Interviewer: The target is 5-hydroxyisourate hydrolase from Alphaproteobacteria: MAGFLTTHVLDTARGCPAEGLKIDLYRIEGKERIHLRSLTTNDDGRTDEQILPEGEFATGTYELVFHAGGYLRATGQAGADPLFLDEVPLRFGMSEADSHYHVPLLLSPYGYSTYRGS

The starting minibinder is: SMSEKEAKRFIKERMELLKEAEKAGDKEEMAKLFAEVLAVLQEFQGSEEVRNMAVGVFEYLEDAFVRVAYQ

Designer: All structures and binding outcomes here are predictions, with no measurements behind them.

Interviewer: What does F65P do in the binder's third helix?

Designer: It is expected to hurt. Phe65 rests against the target's Leu10 and Gly15, but with proline the model finds no reliable pose. Proline probably disrupts the helix as well as removing the ring.

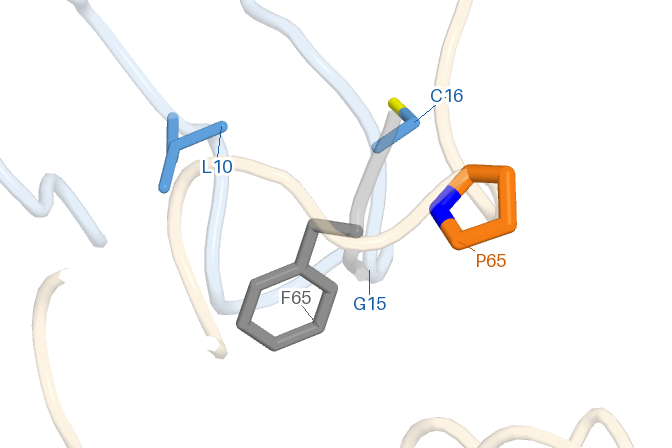
F65P overlaid on the earlier pose near Leu10, Gly15 and Cys16, with the old side chain gray, the new orange and target residues blue. Dashes in these pictures mark polar contacts in a single prediction; some don't hold up in repeat predictions, and the text doesn't count them.

Interviewer: And F58Y, in the same helix?

Designer: The modelled interaction gets stronger, making this the baseline. Tyrosine keeps the packing and backbone hydrogen bond with target Tyr115 and also reaches Leu106 and Ser113. That may outweigh losses elsewhere, including binder Asp63's salt bridge to target Arg46.

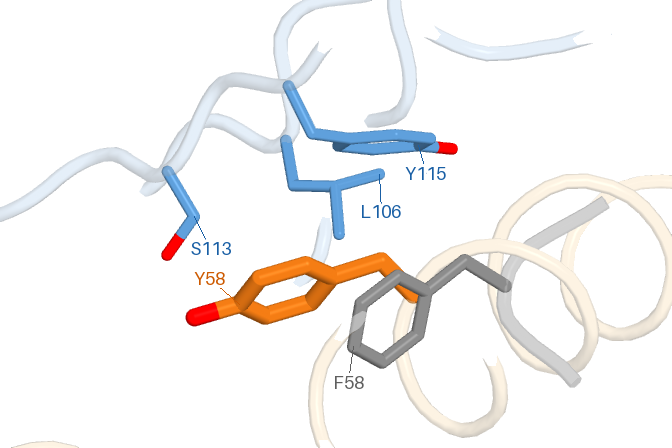
F58Y beside target Leu106, Ser113 and Tyr115.

Interviewer: What about A31V, in the second helix?

Designer: This candidate is more likely to bind, by the model, and is carried forward. Alanine only grazes target Thr12 and Ala13, whereas valine settles against both, apparently filling a gap. The bridge to target Arg46 also returns.

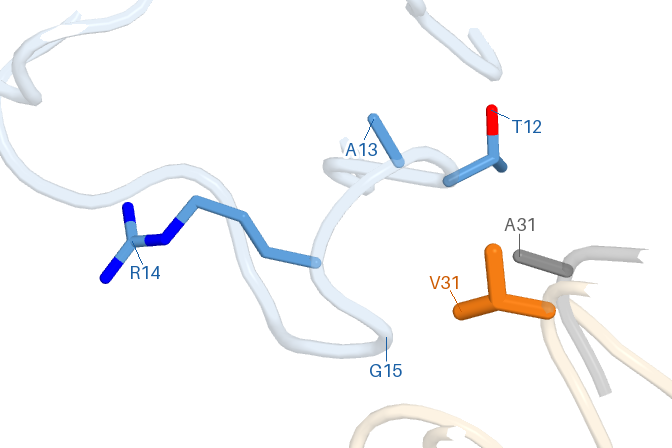
A31V beside target Thr12 and Ala13.

Interviewer: How does E59Y fare, in the third helix?

Designer: It is predicted to diminish binding. Tyrosine retains glutamate's contact with target Tyr115 and adds Gly117, so the contacts don't explain the decline.

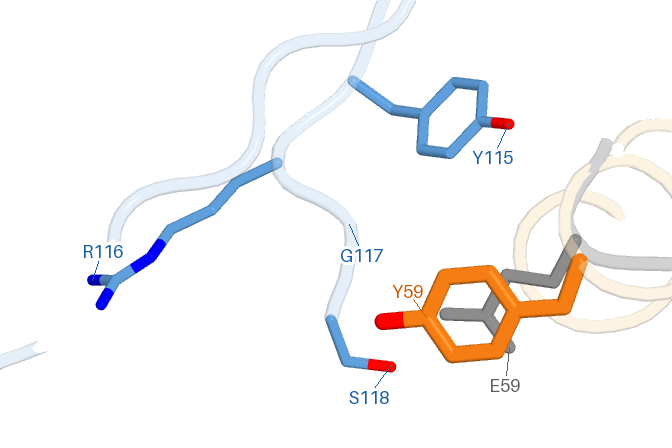
E59Y near target Tyr115 and Gly117.

Interviewer: And A69M, near that helix's end?

Designer: Binding becomes far less likely, by the model. Alanine sits just at the edge of target Pro17, and methionine leaves no dependable pose, suggesting too little room for a long side chain.

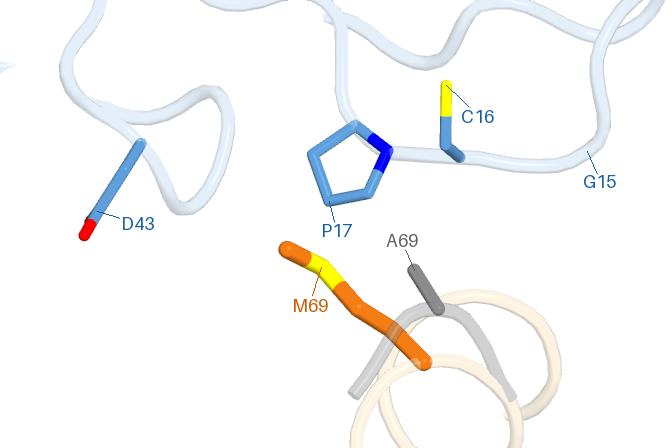
A69M near target Cys16 and Pro17.

Interviewer: What happens with F34I, in the second helix?

Designer: The modelled interaction weakens. Either residue meets target Thr12, but the binder loses Asp63's salt bridge and Val66's contact with target Pro17. Swapping a flat ring for a branched chain may alter how the helices sit.

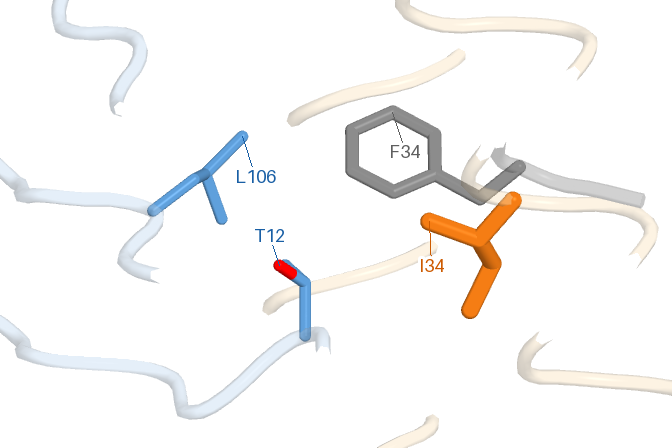
F34I with target Thr12 and Leu106.

Interviewer: Suppose Y58M, F65R and Y70K come together in the third helix.

Designer: They are expected to hurt badly. The pose shifts, Met58 keeps only target Tyr115, and Arg65 loses target Thr12 and Cys16, although Lys70 forms a salt bridge with target Asp44. A charge against the target's nonpolar Leu10 could be costly, but this candidate alone cannot assign blame.

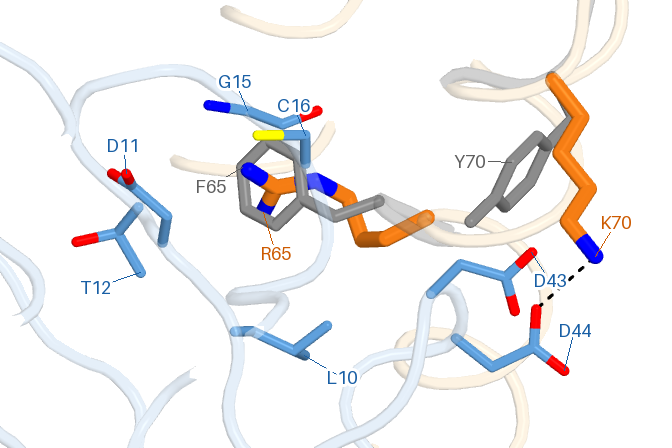
F65R and Y70K with target Leu10, Gly15, Asp43 and Asp44.

Interviewer: And F65Y alone?

Designer: Predicted binding falls sharply. Both rings touch target Leu10, Thr12, Gly15 and Cys16, so lost contacts aren't the explanation. Perhaps the added hydroxyl is buried without a hydrogen-bond partner.

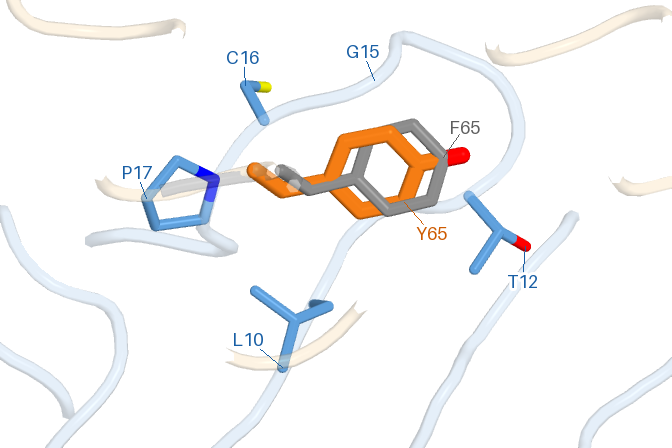
F65Y among target Leu10, Thr12, Gly15 and Cys16.

Interviewer: What about F34Q, E62F and Y70K?

Designer: The modelled interaction gets much weaker. In the third helix, Glu62 hydrogen-bonds to target His8, His102 and Tyr115, while phenylalanine offers only packing. Gln34 mostly lets go of target Thr12. These losses plausibly outweigh Lys70's bridge to target Asp44.

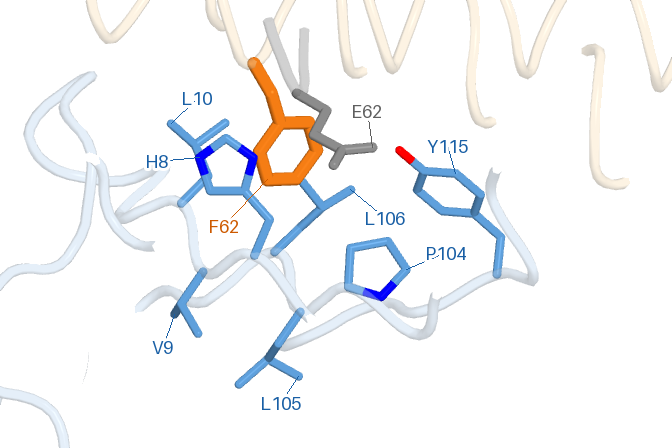
E62F near target His8, Leu10, Pro104 and Leu106.

Interviewer: How about V31D?

Designer: It is predicted to diminish binding greatly. Valine's fit against target Thr12 and Ala13 gives way to no trustworthy pose, possibly because aspartate's charge is costly to take out of water.

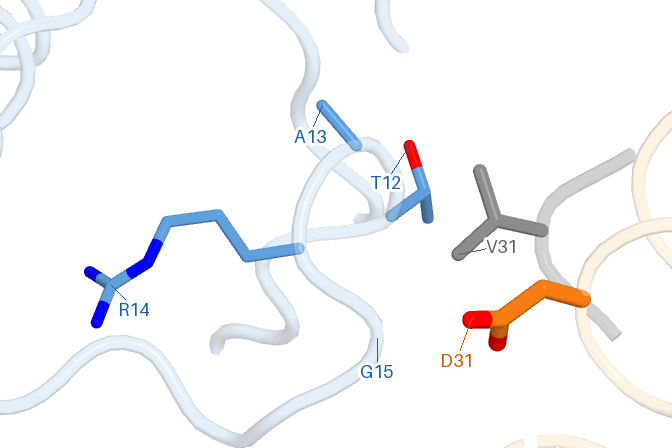
V31D beside target Thr12 and Ala13.

Interviewer: And K27D, in the second helix, with E62N?

Designer: That candidate is far less likely to bind, by the model. In the baseline, Lys27 only brushes target Arg14 and Gly15, while Glu62 bonds to the target histidines. No convincing pose survives. Shortening and neutralizing Glu62 seems the likelier cause, but the replacements aren't separated.

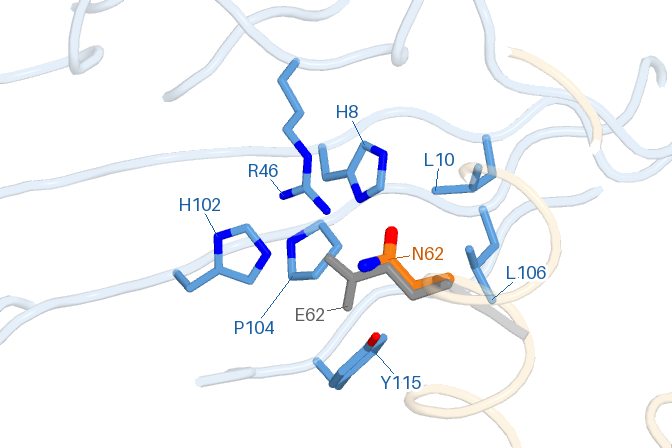
E62N overlaid on the earlier pose near target His8, His102 and Tyr115.

Interviewer: What does K12E do, in the binder's first helix?

Designer: Predicted binding is about the same, and the baseline stays. Neither residue makes lasting contact with the target, which probably explains why reversing the charge matters little.

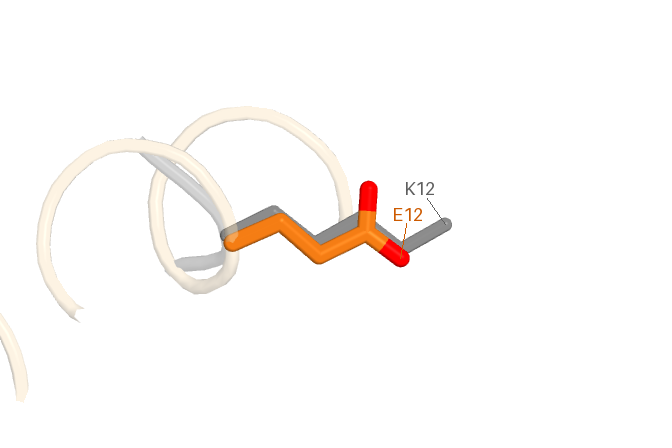
K12E, with no target residue close enough to draw.

Interviewer: What about Y58M and Y70K as a pair?

Designer: They are predicted to boost binding greatly, and both join the baseline. Tyr70 hardly reaches target Asp43 and Asp44, whereas positively charged lysine pairs with Asp44. Met58 keeps only the packing against target Tyr115, while binder Phe34 moves from target Thr12 to Leu10 and Leu106. Neither replacement earns sole credit, but the earlier triple differs only by F65R, which identifies arginine as its liability.

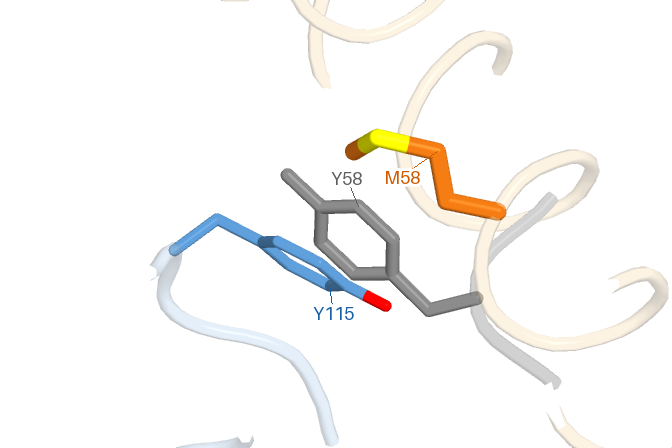
Y58M beside target Tyr115, with the old binder overlaid on the new pose.

Interviewer: And E59D?

Designer: The modelled interaction holds roughly steady, so Glu59 stays. Both acids hydrogen-bond to the backbone of target Ser118, and aspartate's extra contacts with that serine bring no evident benefit.

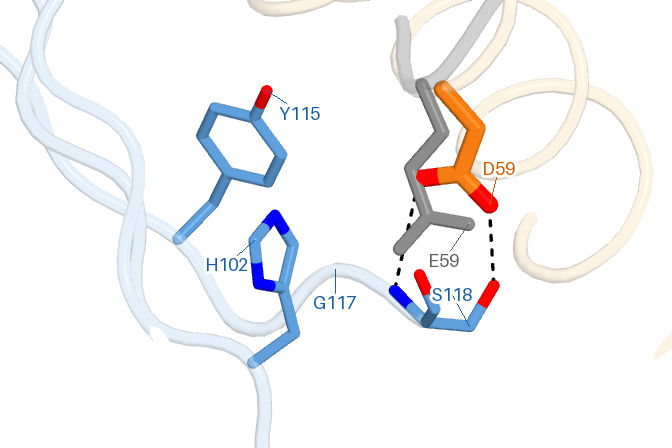
E59D near target Tyr115, Gly117 and Ser118.

Interviewer: How do E62A, D63M and A69I fare?

Designer: They are expected to hurt severely. The old residues supply hydrogen bonds to the target histidines, the bridge to target Arg46 and contact with target Pro17. The candidate has no credible pose, perhaps through both lost polar bonds and crowding.

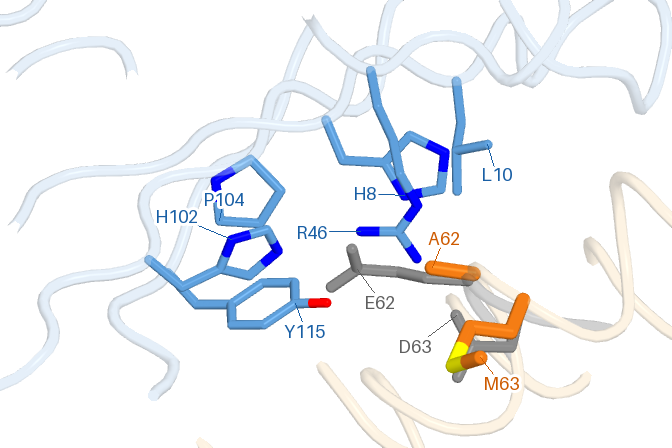
E62A and D63M overlaid on the earlier pose near target His8, Arg46 and His102.

Interviewer: What if M58F restores the starting residue?

Designer: The model makes binding much less likely. Both side chains lie against target Tyr115, but binder Phe34 loses target Leu10, and binder Leu41 loses Tyr115. Flexible methionine may accommodate its neighbours better than this rigid ring does.

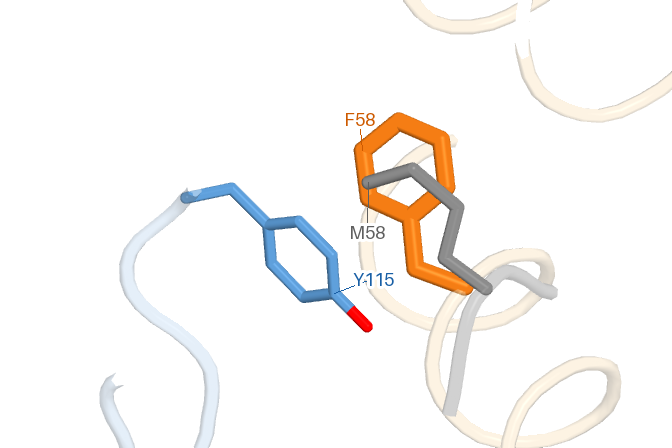
M58F beside target Tyr115.

Interviewer: And L38H and L41Y in the second helix, with L61F in the third?

Designer: Together they are expected to help, and they become the baseline. Leu38 only skims the target, whereas histidine hydrogen-bonds to its Thr114 backbone. Tyr41 keeps leucine's contact with target Tyr115 and bonds to the Arg116 backbone. Phe61 reaches target Leu10 and Leu106, where leucine has no steady contact. Any of these could contribute.

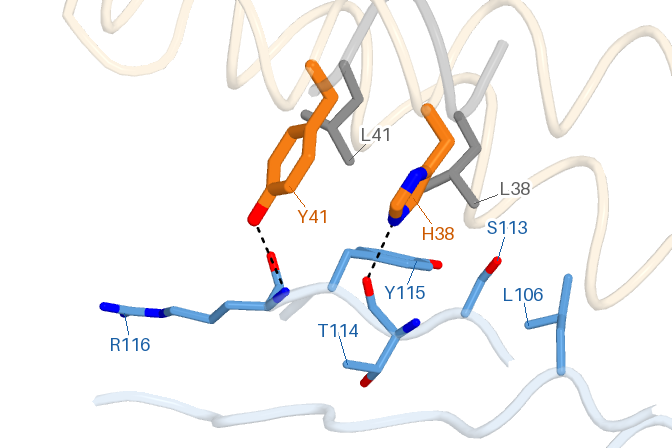
L38H and L41Y near target Thr114, Tyr115 and Arg116.

Interviewer: What about E59D with E62M?

Designer: Predicted binding is essentially unchanged, so neither is kept. Met62 gives up glutamate's hydrogen bonds but lies against target His8, Leu10 and Leu106, while Asp59 adds hydrogen bonds to target Tyr115 and Ser118. The gains may offset the loss.

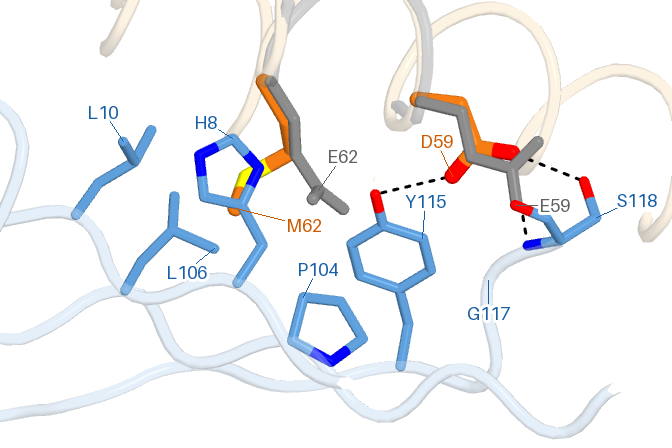
E62M and E59D with target His8, Leu10, Tyr115 and Ser118.

Interviewer: Which candidate comes out best overall?

Designer: The one carrying A31V, L38H, L41Y, F58M, L61F and Y70K. By the model, it is far more likely to bind than the start, and its interface is confidently predicted: SMSEKEAKRFIKERMELLKEAEKAGDKEEMVKLFAEVHAVYQEFQGSEEVRNMAVGVMEYFEDAFVRVAKQ

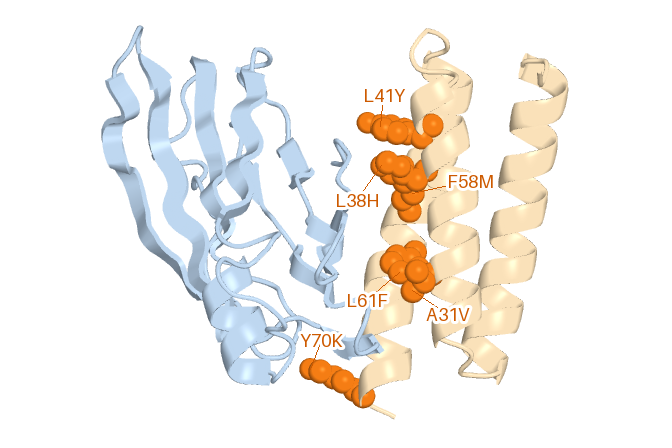
The final complex, with the target pale blue, the binder pale orange and side chains differing from the start as orange spheres.

Interviewer: So what does this target want from a binder?

Designer: The predictions favor a nonpolar centre: Val31 against target Thr12, the binder's Phe34, Phe61 and Phe65 over the target's Leu10 and Leu106 patch, and flexible Met58 against target Tyr115.

Around it, they favor polar partners. His38 and Tyr41 bond to the target backbone, Asp63 pairs with target Arg46, and Lys70 with target Asp43 and Asp44, though none is assessed alone. Glu62 suits the target histidines, with methionine tolerated alongside Asp59, and either acid serves at binder position 59.

On the binder, the predictions argue against proline, arginine or even tyrosine at 65, aspartate at 31, isoleucine at 34, phenylalanine at 58, tyrosine at 59 and bulk at 69.